Editing a minibinder against a DUF4258 domain-containing protein

The target was a DUF4258 domain-containing protein from Actinomycetes.

Target sequence: MVMDSYLFVEKTYENLATSGIPPLAVTDVLYSTPTVRRHFGSSLQVAGQDRDGAWLAVALVEDDDDDTYTVTGARHLDDDEIDAITRIIEKEER

Starting minibinder sequence: SSEKEELLKSRKKKFLKAVQSANPAFIKEALKEIKKDGIDLDEVFEDEKIVRQAKFLVIHMGEDEEYRPYVEIFRKQLEKVKKKRNQ

In silico complex, binder last:
């Protein structure tokens, strides 16, 4: 069950195309478990895996509506980031 | 407003959010609800926000297999909108 709303606007699609990341991979991460979420003011980052097992970090900004976030972009995690995220997930699942 | 007009507004709002989310499962669910409630998709696509967001999905996800059934529906509806404007 997902409480947050995630919006893909035209800029979202443009940024994802530039990064070579399909929008489906981003929706996989945002609606999957487990994920690691980090808030930085109105910015949110979500790290997780798509259906093919690729690790992504999704960048979002909070919209004016409560619990609504616009996707600003995404990127692939490097090996060091994956190791760090995996350790966080394993610790939280315990 | 009548109860039916409120239902149409509610279903359009949910459908718009589903398309904006780019989530195929949410788009599928929203379309099923529209069909179940007997709402005409032609009426739904009178909303310019829905038209704009559907165009984004068609342009960017037109070759993605997971979106194919919904892109096909959206293309048909967008052609109807285009024909109405040209008549």

All structures were computed, and every binding outcome was judged from those predicted interfaces rather than measured.

Round 1 applied E29D to the starting design, the initial template, shortening an acidic side chain in helix 2 that had no consistent contact with the target. Here the edit kept predicted binding about steady, and it was not adopted. D29 also stayed clear of the target, which probably explained why its length mattered little.

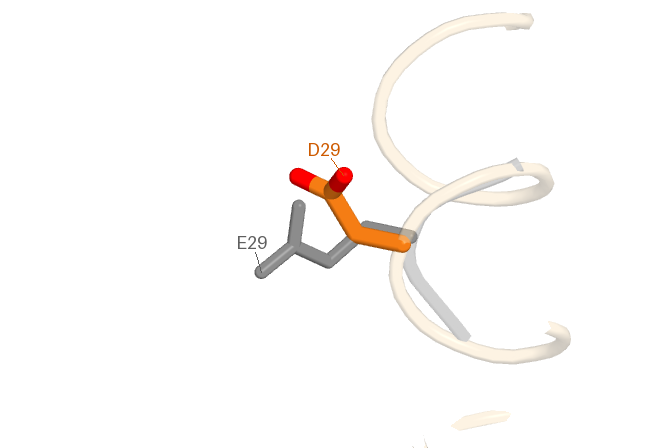
E29D is shown with the old side chain in gray and the new one in orange; target residues, blue in close-ups, are too distant to appear here. The close-ups each come from a single predicted structure, whose polar contacts are dashed; only those that persist from model to model count as bonds in the text.

Round 2 tested N23W, placing a large indole at a binder loop position where asparagine had rested against target Y31. For this variant, the interface was predicted to bind far worse. The binder could no longer be placed reliably on the target, so no new contacts could be assigned. The loop may have needed a compact, polar residue beside the target's tyrosine.

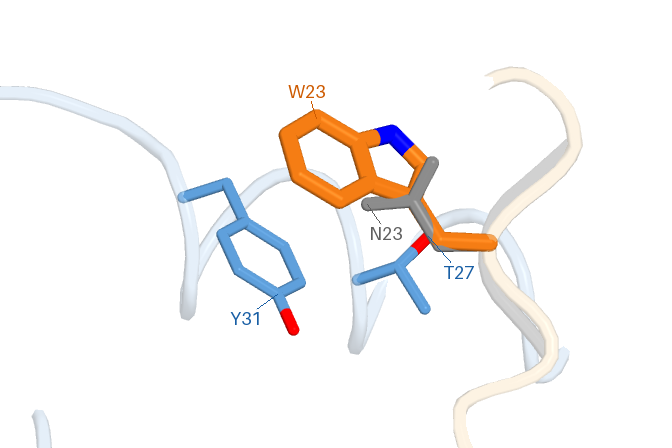
N23W is shown with target T27 and Y31.

In round 3, H60R replaced a helix 4 histidine that lay against target Y13. With this edit, the binder was expected to bind the target less strongly. Its position in the complex became uncertain. A long, flexible, charged arginine may have been a poor substitute for a compact ring against the aromatic side chain.

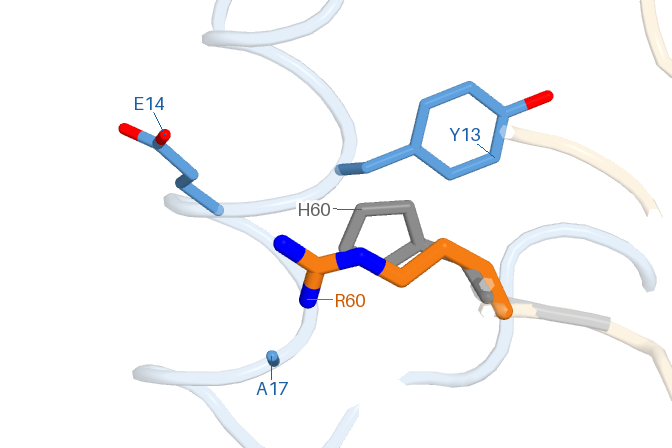
H60R is shown with target Y13, E14 and A17.

Round 4 introduced Q53M in helix 4, where glutamine had formed a hydrogen bond to the backbone of target F8. Here the edit lowered predicted binding. M53 only grazed that residue, and binder E66 lost its packing against target R51. Methionine apparently gave up the amide's hydrogen bond without gaining enough nonpolar contact in return.

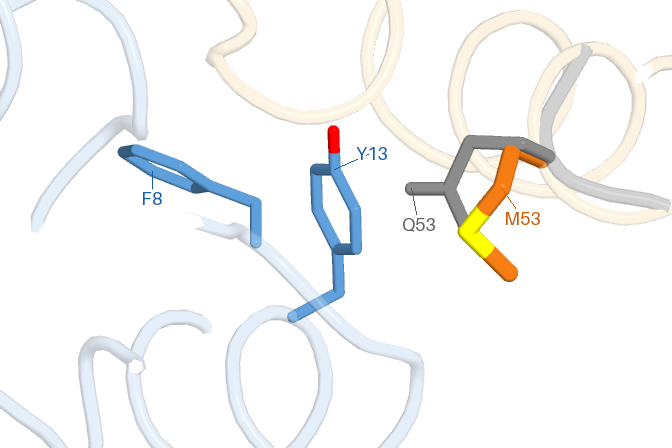
Q53M is shown with target F8 and Y13.

Round 5 combined V19M+H60M+D64L. In the template, V19 in helix 1 had no lasting target contact, H60 lay against target Y13, and the loop residue D64 brushed target L24. For this variant, the modelled interface bound far worse. No dependable binding arrangement emerged. Losing the histidine ring or the loop's negative charge could have contributed, but the effects of the three edits could not be separated.

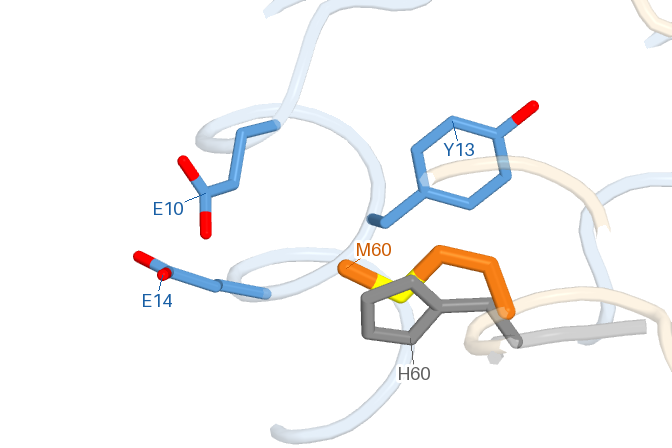
H60M is shown with target E10, Y13 and E14, with the variant laid onto the template's pose.

Round 6 tested K17E+A22G+N23L. Binder K17 in helix 1 had lightly touched target S5, while the loop residues A22 and N23 sat against target F8 and Y31, respectively. Edited this way, the binder was predicted to bind far less strongly, and its placement was unresolved. The charge reversal, the added flexibility of glycine and the loss of the asparagine amide were all plausible causes, but none was isolated.

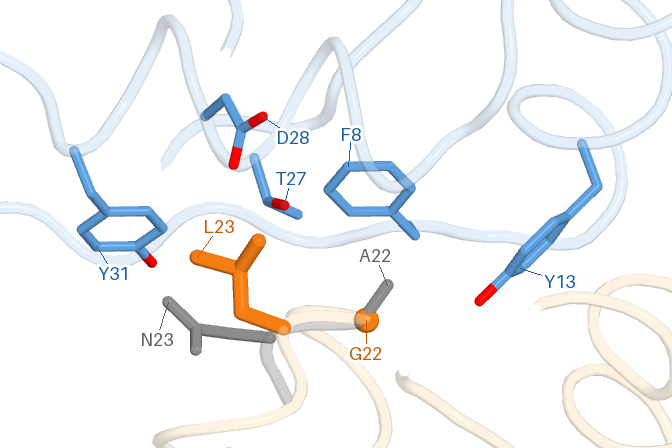
N23L and A22G are shown on the template's pose with target F8, Y13, T27, D28 and Y31.

In round 7, A22Y put a phenol ring on the small loop side chain that contacted target F8. Here the edit sharply lowered predicted binding, leaving the starting design as the template. The complex was too uncertain to yield contacts. A rigid ring with a polar tip may have fitted poorly into the largely nonpolar space beside the target's phenylalanine.

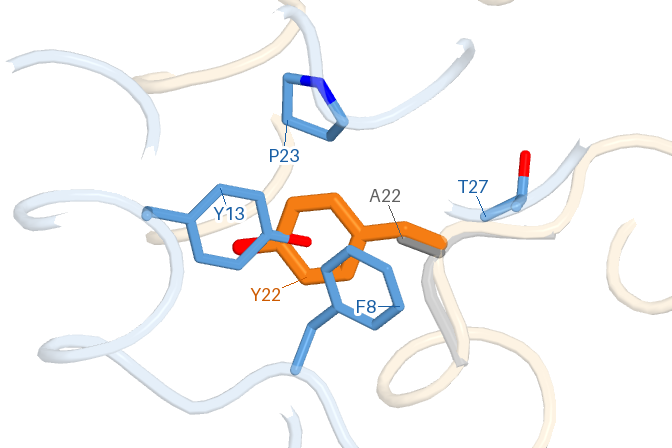
A22Y is shown on the template's pose with target F8, Y13, P23 and T27.

Round 8 tested Q53L, exchanging the glutamine that hydrogen-bonded to the target F8 backbone for a branched hydrocarbon. For this variant, the interface was predicted to bind better, and it became the template. L53 packed against target V9. Binder S21 gained a backbone hydrogen bond to target Y31, and binder R52 and H60 gained packing against target E10 and P23, respectively. Meanwhile, binder Q20, P24 and F26 lost their respective packing against target L7, L24 and Y31. Unlike methionine, leucine seemed to make up for the missing hydrogen bond through nonpolar contact and a shift in how the binder sat.

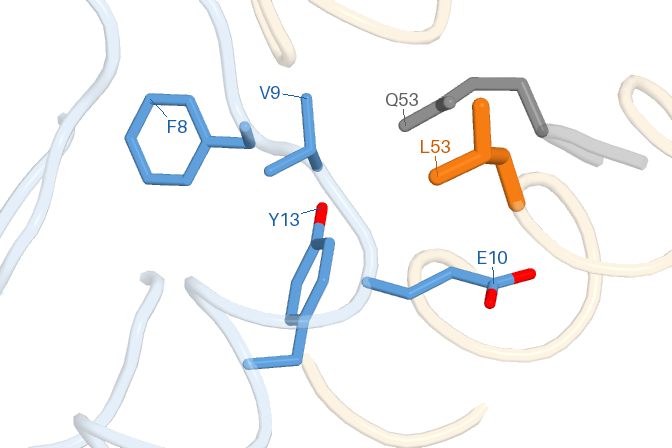
Q53L is shown with target F8, V9, E10 and Y13.

Round 9 applied Q20D to the new template. Q20, in helix 1, shared a backbone-to-backbone hydrogen bond with target F8. With this edit, the binder was expected to bind far less strongly. No reliable placement was found. Although the bond did not involve the side chain, aspartate is a poor helix former and may have disturbed the geometry it required.

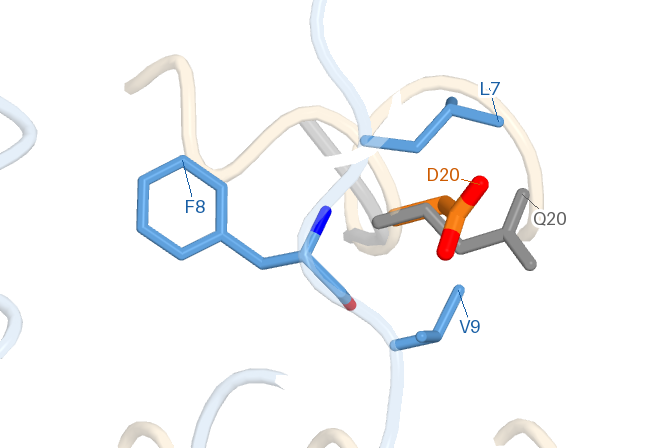
Q20D is shown on the template's pose with target L7, F8 and V9.

Round 10 tested Q20Y, placing an aromatic ring on the same backbone partner of target F8. Here the edit greatly lowered computed binding. The binder's orientation was again uncertain. The ring's bulk may have kept the two backbones from approaching closely.

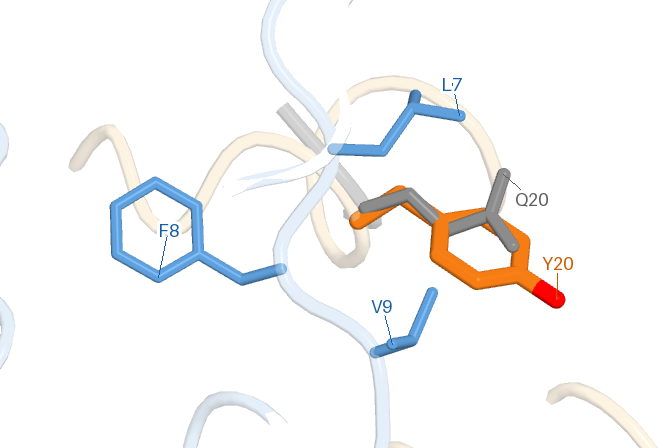
Q20Y is shown with target L7, F8 and V9.

In round 11, Q20V put a small nonpolar side chain at that position opposite target F8. For this variant, the interface was predicted to bind far worse, and no trustworthy contacts could be read. Valine branches next to the backbone and may have strained the helix. Together, the three substitutions suggested that the site suited glutamine's flexible, neutral, helix-compatible side chain.

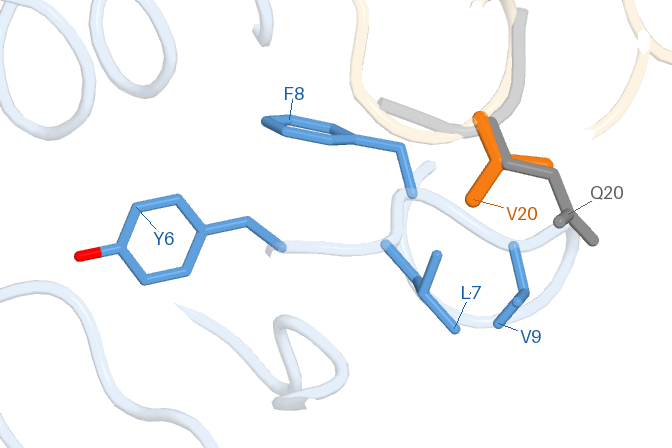
Q20V is shown on the template's pose with target Y6, L7, F8 and V9.

Round 12 introduced A22L, enlarging the loop alanine that rested on target F8. So edited, the binder was predicted to bind more strongly, and the template became A22L+Q53L. L22 kept that contact and also reached target T27, while binder L53 and Y67 eased away from target V9 and L24, respectively. Leucine probably filled space that alanine left empty, with a more adaptable shape than tyrosine, although tyrosine had been tried on an earlier template.

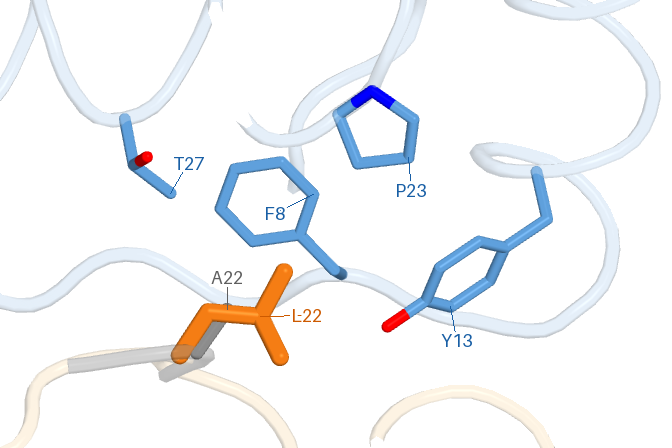
A22L is shown with target F8, Y13, P23 and T27.

Round 13 tested L53Q, restoring the original residue where leucine now only skimmed target F8. Here the edit raised predicted binding, giving a new template that carried A22L alone. Q53 made light contacts with target F8, V9, E10 and Y13, and binder K17 gained a salt bridge to target D65. The contacts did not clearly explain the reversal of round 8. One possibility was that binder L22 had changed the fit enough to remove leucine's packing advantage at position 53.

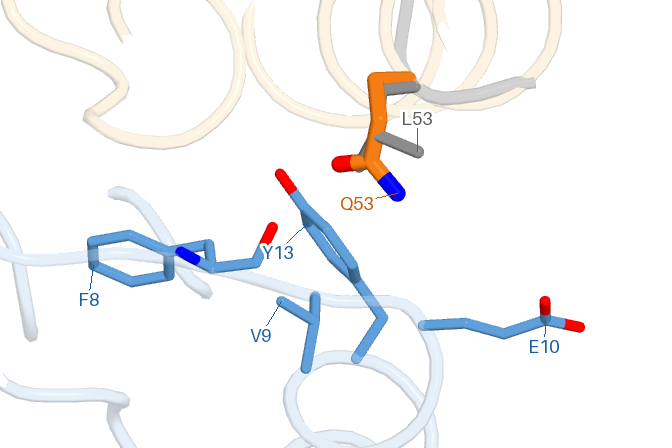
L53Q is shown with target F8, V9, E10 and Y13.

Round 14 combined S21T+F26M+Q53Y. Binder S21 in helix 1 had a backbone hydrogen bond to target Y31, binder F26 in helix 2 had no persistent contact, and Q53 loosely touched target F8, V9, E10 and Y13. For this variant, the modelled interface bound better, and all three edits entered the template.

T21 preserved the backbone bond, and M26 just reached target S5. Y53 packed against target V9 and Y13 and hydrogen-bonded to the backbone of target E10. Binder K17 gave up its salt bridge and settled against target L7, displacing or succeeding binder Q20 there. Tyrosine's combination of packing and hydrogen bonding offered a plausible explanation, but no variant separated it from the other two edits.

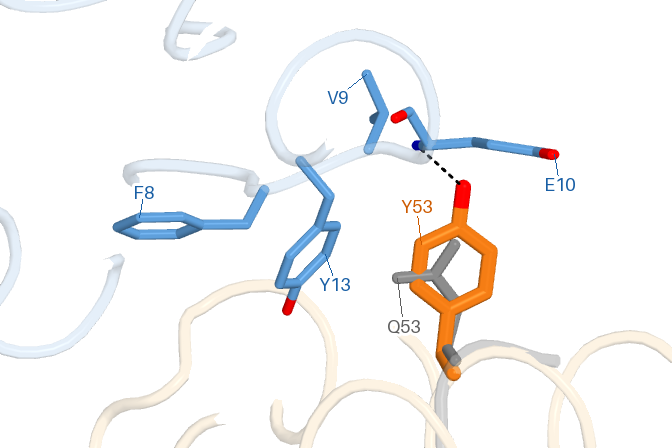
Q53Y is shown with target F8, V9, E10 and Y13.

In round 15, M61N replaced a helix 4 methionine that lay across target P23 and L24. With this edit, the binder was expected to bind far less strongly. N61 retained only a glancing contact with target L24. The shorter, polar amide probably left this hydrophobic patch poorly covered.

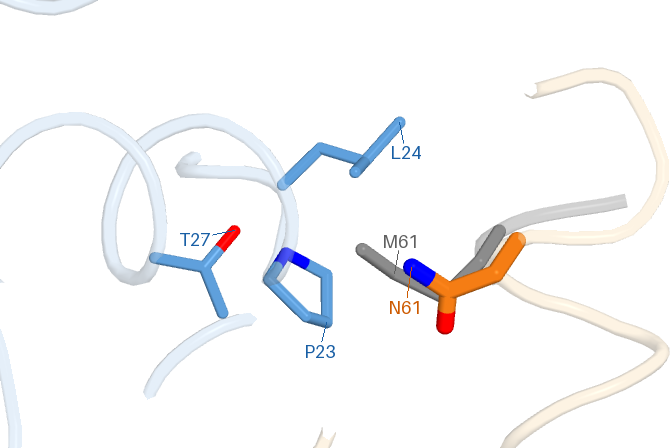
M61N is shown with target P23, L24 and T27.

Round 16 tested R52E+D64S+Y67K. Binder R52 in helix 4 had formed a salt bridge with target E10. The binder's loop residue D64 paired with target R51 and packed against target L24, while binder Y67 in helix 5 grazed target L24 and T27. Here the edits steeply lowered predicted binding, and the template was retained. The variant had no well-defined position on the target. Placing like charges together and removing both salt bridges was a likely cause, though no single edit could be blamed.

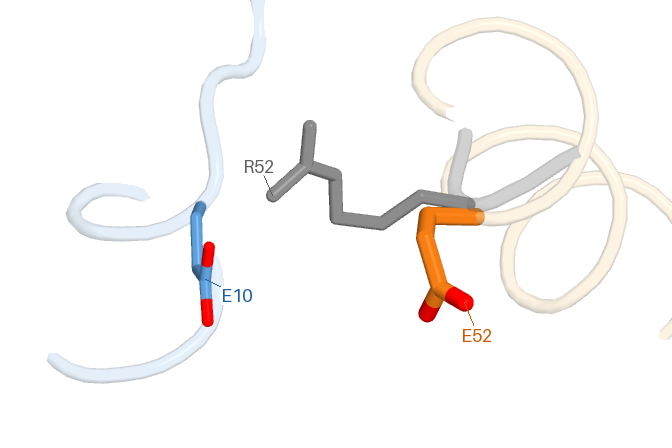
R52E is shown on the template's pose with target E10.

The best design overall came from round 14 and carried S21T+A22L+F26M+Q53Y. It had a confidently modelled interface and was predicted to bind far better than the starting design.

Final sequence: SSEKEELLKSRKKKFLKAVQTLNPAMIKEALKEIKKDGIDLDEVFEDEKIVRYAKFLVIHMGEDEEYRPYVEIFRKQLEKVKKKRNQ

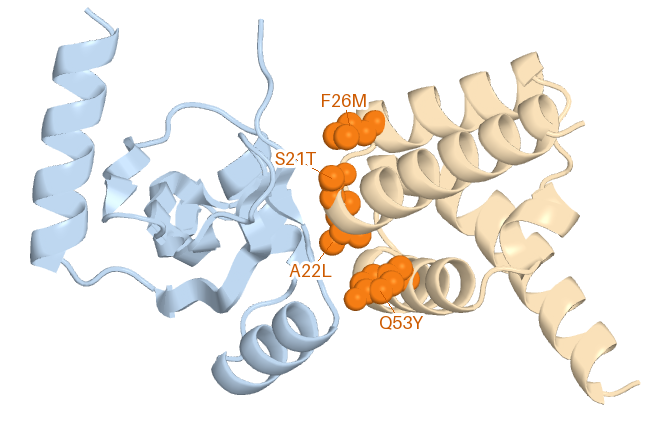
The whole final complex is shown with the target in pale blue, the binder in pale orange and the side chains that differ from the start as orange spheres.

The predictions favored a binder that covered the target's nonpolar surface around F8, V9, Y13, P23 and L24. On the binder, this meant leucine at 22, rings at F56 and H60, and a long hydrophobic residue at 61. Position 53 depended on its context, and in the best design it held a tyrosine that both packed and hydrogen-bonded. Around this core, binder Q20 and T21 made backbone hydrogen bonds to target F8 and Y31, binder K17 and N23 rested on target L7 and Y31, and binder R52 and D64 complemented the charges of target E10 and R51.

The predictions disfavored aspartate, tyrosine or valine at binder position 20, bulky aromatics at 22 or 23, methionine at 53, arginine at 60 and a short polar residue at 61. Combined edits also argued, less directly, for keeping binder N23 and both salt bridges.